Computed substitutions in a nanobody against an AlpA family phage regulatory protein

The target is an AlpA family phage regulatory protein from Burkholderiales, and the binder is a nanobody; residues are numbered sequentially along each chain as shown.

Target: MPANGVFIRRYLRPKVAAKKLGIADSTLWLKIKTDPDFPQPIKIGPNTTVLIEDEIDHYVSTRSREAR
Starting nanobody, the first reference: DVQLVESGGGLVQPGGSLRLSCAASGRISSDSVMGWFRQAPGKAREFVVAIIGDVIMRDAVSLEGRFTISRDNAKNTVYLQINSLRPEDTAVYYCASDQDDDVFTMSSPDDVDYWGQGTLVTVSS

Predicted structure:
């Protein structure tokens, strides 16, 4: 059986991910480094690093429930 | 600025295979999303599969693993391997390119910046 774990995804450059979260670029990188629950970036090309939008949305969703 | 030319379509028997090619001219980076859509007679153009770098983007629910995309950056060419062809796969297949460099995605025609002319695949019934 072929591996069919492919999903339709949106991949965001770090600046776009930071904007979506409403945080500075430096805060994004700090969260990547220090927050074990924060989505980890992936490399899709030699000089291209991205974050998966679904993982960011999940992170936000989890924190919204905590803040309520 | 980017032209896409598909080839490899034709008439095939059910259960057969085809390999479609999409030659791109102009500037295509390894970061750009390239992909395939198809449009059967009387239906909307639908997403099949896309590739960005080493990552494959496809709707796994709709494809059952019969469609495989690959890219040869040296030739600026993207391929679609179609296996286990069925009559319902009969459609015009379109190569698509999304040149957005901030958000990498391809799941609807609204994501597409450049279209090829299309190549017809007919699966006999």
């Amino acid at each position: 059986m072929p591996a069919n774990g492919v999903f339709i995804r949106r991949y965001l450059r770090p600046k776009v991910a930071a904007k979506k979260l409403g945080i500075a670029d430096s805060t994004l990188w700090l969260k990547i480094k220090t927050d074990p629950d924060f989505p980890q970036p992936i490399k899709i090309g030699p000089n291209t690093t991205v974050l998966i939008e679904d993982e960011i949305d999940h992170y936000v969703s989890t924190r919204s429930r905590e803040a309520r | 600025d980017v032209q896409l030319v598909e080839s490899g379509g034709g008439l095939v028997q059910p259960g057969g295979s085809l390999r479609l090619s999409c030659a791109a001219s102009g500037r295509i980076s390894s970061d750009s999303v390239m992909g395939w859509f198809r449009q059967a007679p009387g239906k909307a153009r639908e997403f099949v599969v896309a590739i960005i770098g080493d990552v494959i983007m496809r709707d796994a629910v709709s494809l059952e693993g019969r469609f495989t995309i690959s890219r040869d950056n040296a030739k600026n060419t993207v391929y679609l391997q179609i296996n286990s062809l069925r009559p319902e796969d009969t459609a015009v297949y379109y190569c698509a390119s999304d040149q957005d460099d901030d958000v990498f995605t391809m799941s609807s025609p609204d994501d597409v910046d450049y279209w090829g002319q299309g190549t017809l695949v007919t699966v006999s019934s």

Structures and binding effects alike are computed with a model, not measured.

Trial 1. Following S30D, R58I and F104S, the complex with the target is predicted to be far less stable. In the reference, F104 in CDR3 pairs with target Y11 through the backbone and packs on Y11, R13, I44, T48 and V50, while R58 in CDR2 packs on target V6. S30 in CDR1 has no steady contact. The model places none of the new side chains confidently. Serine is too small to fill the space of a phenyl ring, which probably contributes, but the three substitutions are not separated. The reference stays.

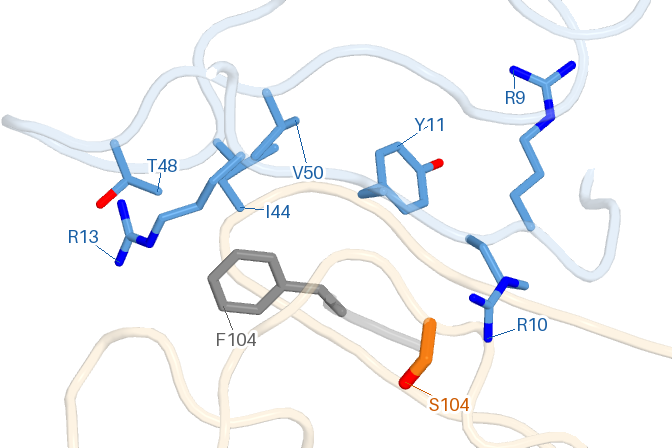
Close-up of F104S, with the variant laid onto the earlier design's pose: old side chain gray, new one orange, and target residues R9, R10, Y11, R13, I44, T48 and V50 blue. Throughout, dashed lines are the polar contacts of just the one model drawn; the text follows the consensus of the predictions, so the two can differ.

Trial 2. Carrying R58E, D102E and F104I, the complex with the target appears, by prediction, far less stable than the running best. D102 in CDR3 pairs with target R13 through the backbone and packs on V16; R58 and F104 have the roles described above. Again no reliable placement emerges. Isoleucine is greasy but lacks the aromatic ring, so poorer filling at position 104 is a plausible cause, though not an isolated one. The reference is unchanged.

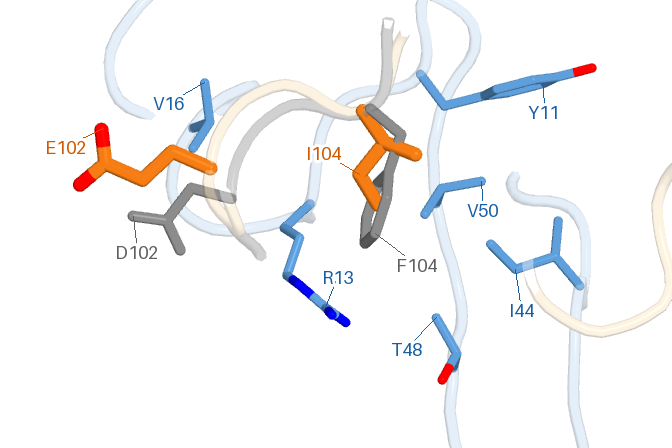
Close-up of F104I and D102E, with target residues Y11, R13, V16, I44, T48 and V50.

Trial 3. Logged: R58W and D102E. Predicted affinity for the target: improved. W58 packs on target Y11 where R58 packed on V6, and E102 keeps both the backbone pairing with R13 and the packing on V16. Nearby, binder I56 gains target Y11 and I44, while V55 and M57 lose Y11 and F104 loses I44. The broad aromatic surface of tryptophan may help against Y11, but the two substitutions are not tested apart. Both are carried forward in the new reference.

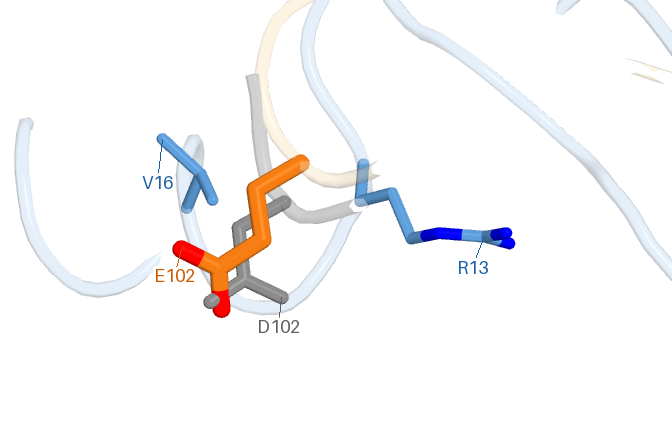
Close-up of D102E, with target residues R13 and V16.

Trial 4. Carrying D31Q, D54Y and D110S, the binder forms an interaction with the target that is predicted to match that of the running best. D31 in CDR1 hydrogen-bonds to target T48 and packs on it, and Q31 does the same. In CDR2, Y54 only grazes target I44, where D54 had no steady contact. Position 110 in CDR3 is away from the target either way. Glutamine is polar like aspartate, which probably explains the preserved contact with T48. The reference stays.

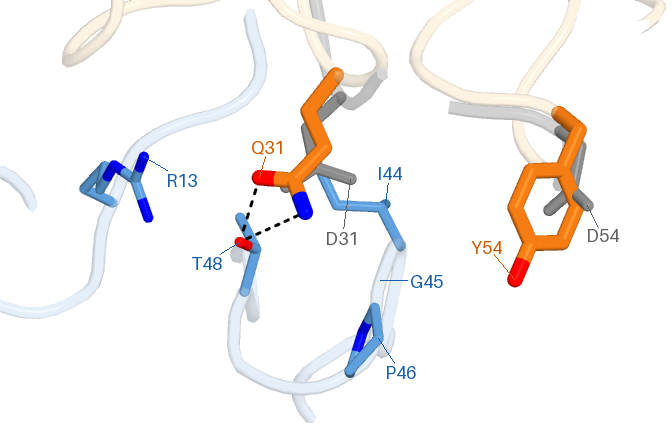
Close-up of D31Q and D54Y, with target residues R13, I44, G45, P46 and T48.

Trial 5. Following E102D and F104L, the complex with the target is predicted to be less stable. D102 retains the contacts of E102 with target R13 and V16. L104 keeps the backbone pairing with Y11 but packs only on R13, losing the packing on Y11 and V50. A new salt bridge from binder D101 to target R13, and packing of D31 on I44, do not make up the difference; V55 also loses I44. Leucine's smaller, non-aromatic side chain is a likely contributor, with E102D not excluded. The reference stays.

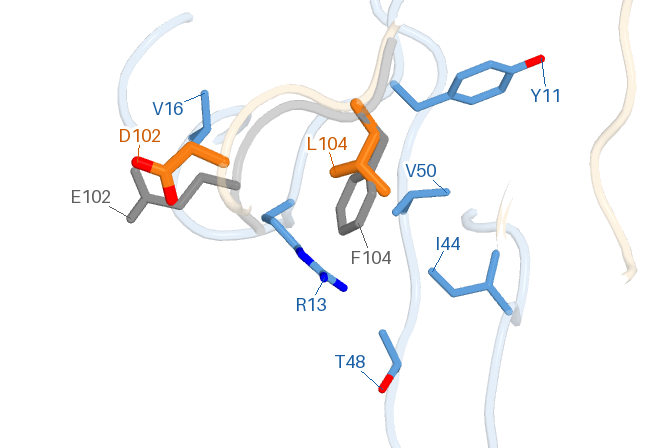
Close-up of F104L and E102D, with target residues Y11, R13, V16, I44, T48 and V50.

Trial 6. Carrying I56V, F104S and T105Y, the complex with the target appears, by prediction, far less stable than the running best. I56 packs on target Y11, I42 and I44, and T105 hydrogen-bonds to the backbone of R9 while packing on R10. None of the three replacements is placed with confidence. Serine again removes the aromatic bulk at 104, and tyrosine is much larger than the threonine it replaces; either could matter. The reference is unchanged.

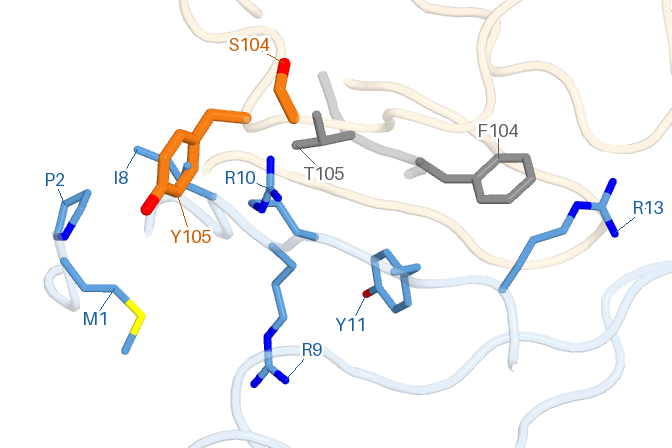
Close-up of F104S and T105Y, with the variant laid onto the earlier design's pose and target residues M1, P2, I8, R9, R10, Y11 and R13.

Trial 7. Logged: D31N, V55Y and I56V. Predicted affinity for the target: maintained. N31 keeps the hydrogen bond to target T48 and adds packing on I44. Y55 makes only marginal contact with K43 and I44, where V55 packed on I44, and V56 keeps Y11 but gives up I42 and I44. Small gains and losses may simply offset one another. The reference stays.

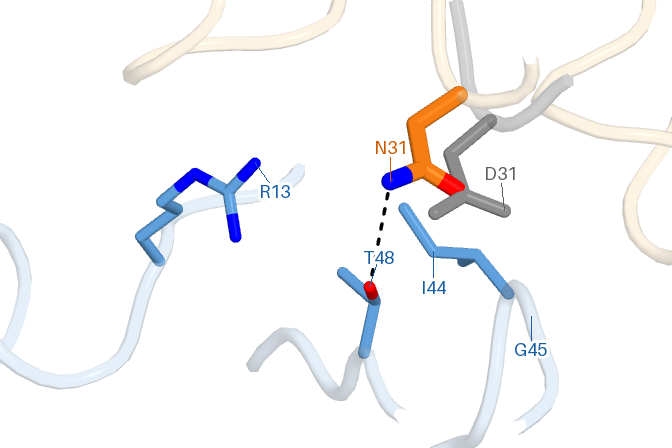
Close-up of D31N, with target residues R13, I44, G45 and T48.

Trial 8. Carrying G53D, V103L and S107A, the binder forms an interaction with the target that is predicted to be far weaker than that of the running best. G53 in CDR2 lies at the edge of target I44; in CDR3, V103 packs on R10 and L12, and S107 packs on I8. The model settles on no dependable arrangement for the variant. The earlier contacts do not show which substitution is responsible. The reference stays.

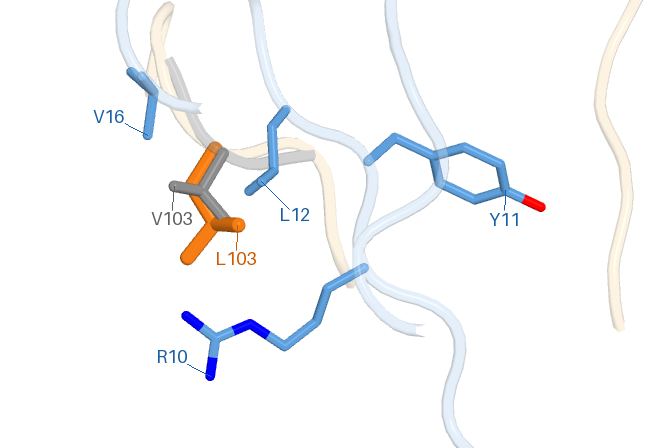
Close-up of V103L, with target residues R10, Y11, L12 and V16.

Trial 9. Following D31Q and D54Y, the complex with the target is predicted to be about equally stable. This is trial 4 without D110S, so that substitution appears to matter little here. Q31 again keeps its hydrogen bond to target T48 and its packing there. Y54 finds no steady partner, and V55 loses I44. An aromatic side chain at 54 evidently need not engage the target in this pose. The reference stays.

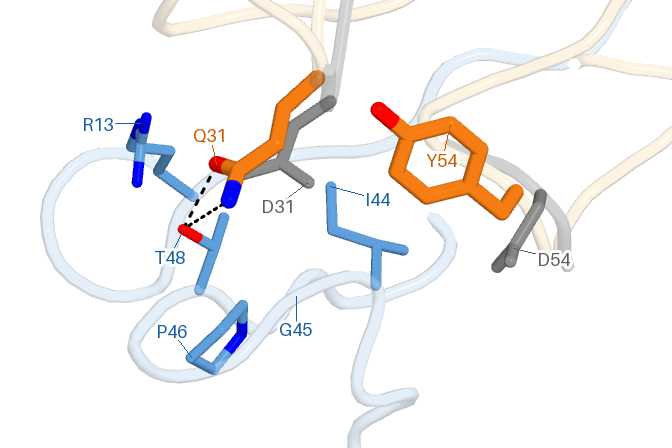
Close-up of D31Q and D54Y, with target residues R13, I44, G45, P46 and T48.

Trial 10. Carrying I52F and F104H, the complex with the target appears, by prediction, far less stable than the running best. I52 in CDR2 packs on target Y11 and I44, and F104 on Y11, R13 and V50. Neither new side chain has a trustworthy position. Histidine keeps a ring but is smaller and more polar than phenylalanine, which may suit this site less well; I52F could also contribute. The reference is unchanged.

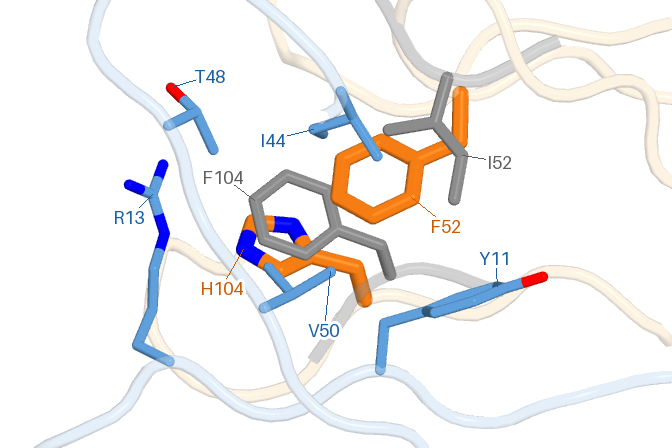
Close-up of F104H and I52F, with target residues Y11, R13, I44, T48 and V50.

Trial 11. Logged: D54Y, M57Q and E102W. Predicted affinity for the target: improved. The pose shifts. Y54 now pairs with target I44 through the backbone and packs on I44, G45 and P46. Q57, in place of an M57 without steady contact, packs on I8 and hydrogen-bonds through its side chain to the backbone of R9. W102 keeps the contacts of E102 and adds packing on R13 and K15. D31 gains G45, P46 and the backbone of N47, while I56 loses Y11 and I44. The added contacts probably outweigh those lost, but credit cannot be divided. All three substitutions enter the new reference.

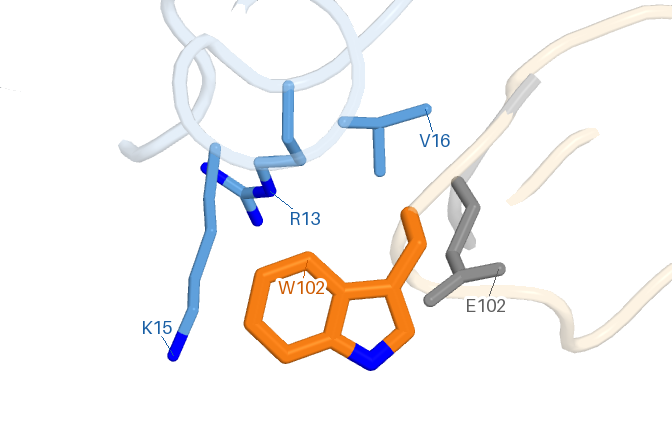
Close-up of E102W, with target residues R13, K15 and V16.

Trial 12. Carrying D31N, Y54V and F104K, the binder forms an interaction with the target that is predicted to be far weaker than that of the running best. D31 had hydrogen bonds to T48 and to the backbone of N47 and T48, Y54 its contacts around I44, and F104 its packing on five target residues. No placement of the variant is convincing. Lysine puts a positive charge where a ring packed near target R13, a likely but unisolated problem. The reference stays.

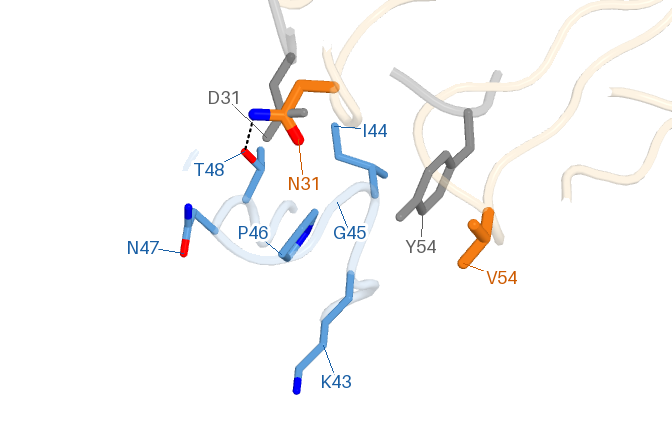
Close-up of D31N and Y54V, with target residues K43, I44, G45, P46, N47 and T48.

Trial 13. Following Y54D and Q57M, the complex with the target is predicted to be far less stable. Both residues lose steady contact, and the pose shifts: I56 regains target Y11, I42 and I44, while D31 loses G45, P46 and the backbone of N47. W102 is still present, so it does not sustain the trial 11 gain alone. The pair at 54 and 57 appears to support that pose, probably through the contacts now missing. The reference stays.

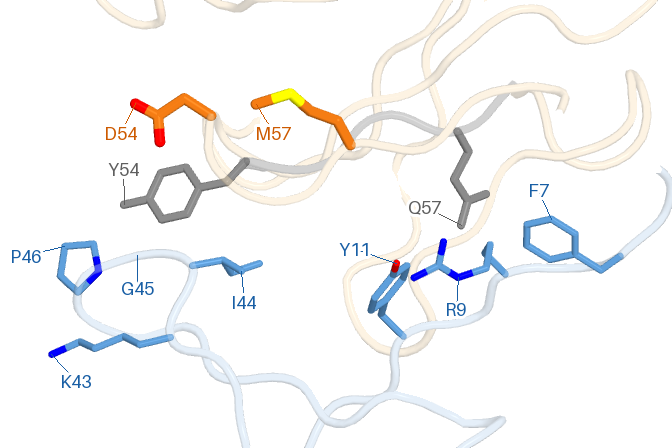
Close-up of Y54D and Q57M, with target residues F7, R9, Y11, K43, I44, G45 and P46.

Trial 14. Carrying W58E, D98S and W102E, the complex with the target appears, by prediction, more stable than the running best. E58 grazes target V6, F7 and I8 just as W58 did, and position 98 in CDR3 has no steady contact before or after. E102 keeps R13 and V16 but drops the packing on K15 and the side of R13. D31 also loses P46 and the backbone of T48. The contacts do not explain the gain. All three substitutions are carried forward in the new reference.

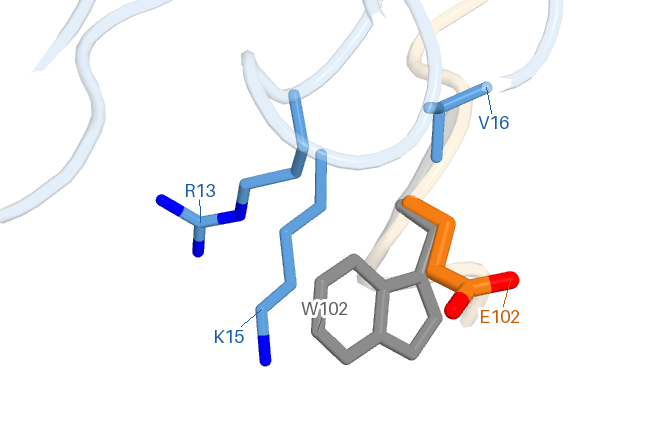
Close-up of W102E, with target residues R13, K15 and V16.

Trial 15. Logged: E58R and D110S. Predicted affinity for the target: maintained. R58 still only brushes target V6 and I8, and S110 remains clear of the target. Reversing the charge at 58 therefore seems to matter little in this pose, probably because the side chain is so lightly engaged. The reference stays.

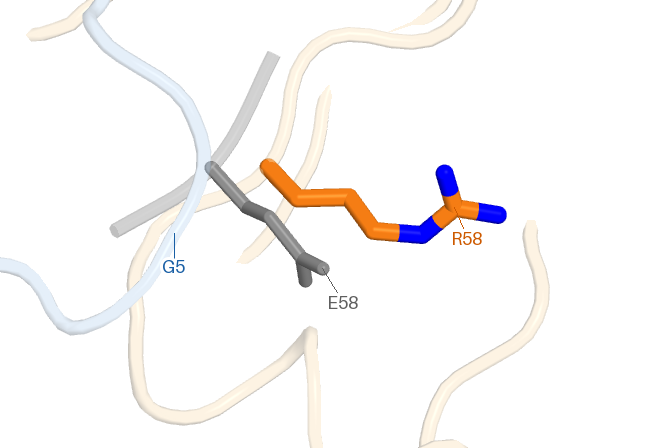
Close-up of E58R, with target residue G5.

Trial 16. Carrying G53I, Y54M and T105D, the binder forms an interaction with the target that is predicted to be far weaker than that of the running best. G53 sits lightly by target I44, Y54 packs on I44, G45 and P46, and T105 hydrogen-bonds to the backbone of R9. The variant has no well-defined interface. Isoleucine adds bulk where glycine had none, and methionine removes a ring; either may contribute. The reference stays.

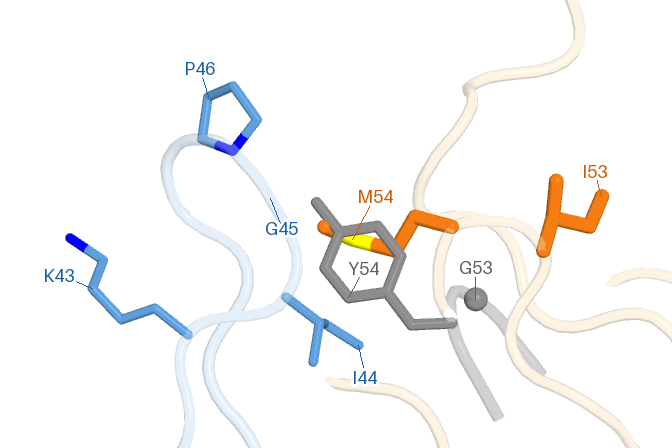
Close-up of Y54M and G53I, with target residues K43, I44, G45 and P46.

Trial 17. Following E58N, V103Y and T105Q, the complex with the target is predicted to be far less stable. Y103 keeps R10 and L12 and adds V16, and N58 still touches F7 and I8 lightly. Q105 packs on R10 but loses the hydrogen bond to the backbone of R9. Elsewhere D31 loses G45, Q57 loses R9 and F104 loses T48, while V55 gains I44. The missing hydrogen bond may contribute, though it hardly accounts for so large a drop. The reference stays.

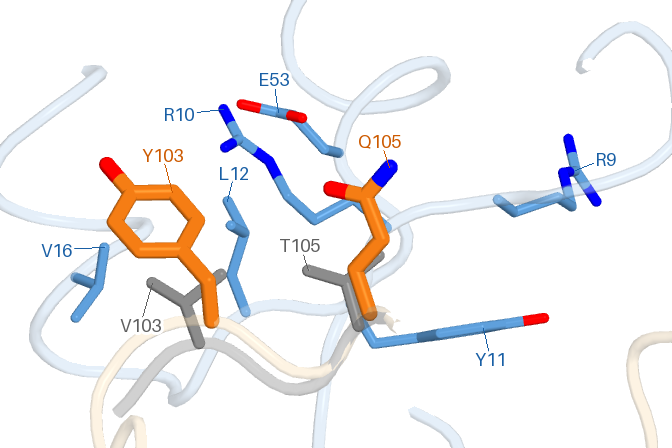
Close-up of V103Y and T105Q, with target residues R9, R10, Y11, L12, V16 and E53.

Trial 18. Carrying S30M, Y54R and T105K, the complex with the target appears, by prediction, less stable than the running best. R54 keeps the backbone pairing with target I44 but packs only on P46. K105 loses the hydrogen bond to the backbone of R9 and sits near R10, where like charges probably repel. M30 loses a light touch on P46. Q57 loses I8 and R9, although I56 gains Y11 and I44 and E58 gains a hydrogen bond to Y11. The reference stays.

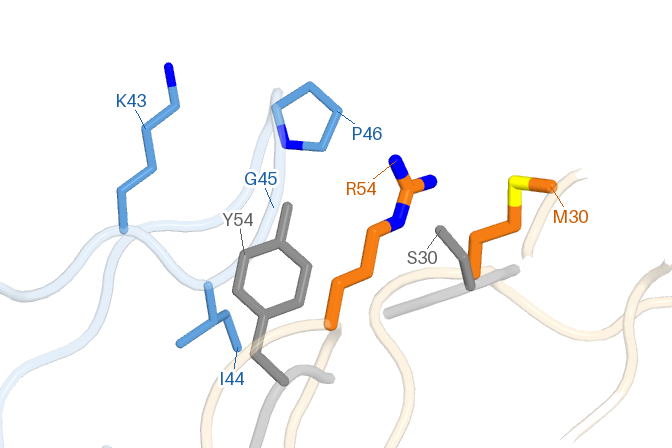
Close-up of Y54R and S30M, with target residues K43, I44, G45 and P46.

The overall best is the design from trial 14, predicted to bind far better than the start. It differs from the start by D54Y, M57Q, R58E, D98S and D102E.

Final nanobody: DVQLVESGGGLVQPGGSLRLSCAASGRISSDSVMGWFRQAPGKAREFVVAIIGYVIQEDAVSLEGRFTISRDNAKNTVYLQINSLRPEDTAVYYCASSQDDEVFTMSSPDDVDYWGQGTLVTVSS

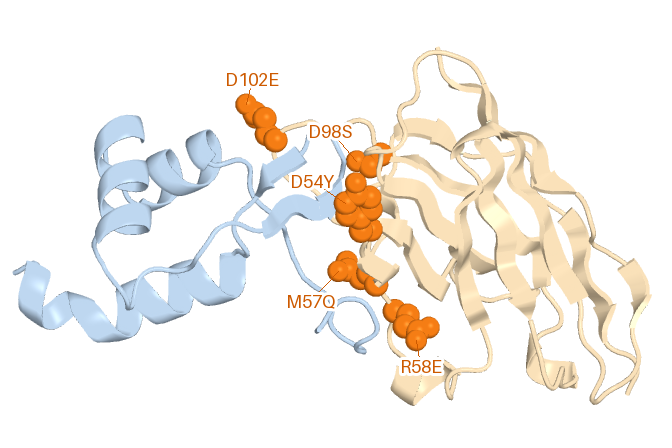
The whole final complex, with the target pale blue, the binder pale orange, and the side chains that differ from the start shown as orange spheres.

For this target, the predictions favor a large aromatic residue at binder position 104, against Y11, R13, I44, T48 and V50. Serine, isoleucine, leucine, histidine and lysine there all appear in weaker variants, though always with other substitutions. Beside it, T105 is best kept small and able to hydrogen-bond to the backbone of R9; tyrosine, aspartate, glutamine and lysine all accompany losses, and a positive charge near R10 looks especially unhelpful.

In CDR2, the predictions favor Y54 over I44, G45 and P46 together with a polar Q57 reaching I8 and the backbone of R9. Their benefit depends on the pose: Y54 adds little in trials 4 and 9, but reverting both residues later costs much. At 31, a polar side chain that can hydrogen-bond to T48 is favored; glutamine and asparagine are tolerated in the earlier pose, while aspartate serves the final one.

At 102, glutamate is a sound choice beside R13 and V16, and the wider packing of tryptophan is not needed. Position 58 is permissive in the final pose, where glutamate and arginine fare alike. Changes at G53, V103 and S107 occur only in much weaker variants, so keeping these residues is the cautious course, even though no single one is shown to be essential. Above all, the predictions advise against trading the ring at 104 for a small, polar or charged side chain, and against judging a substitution by its contact list alone.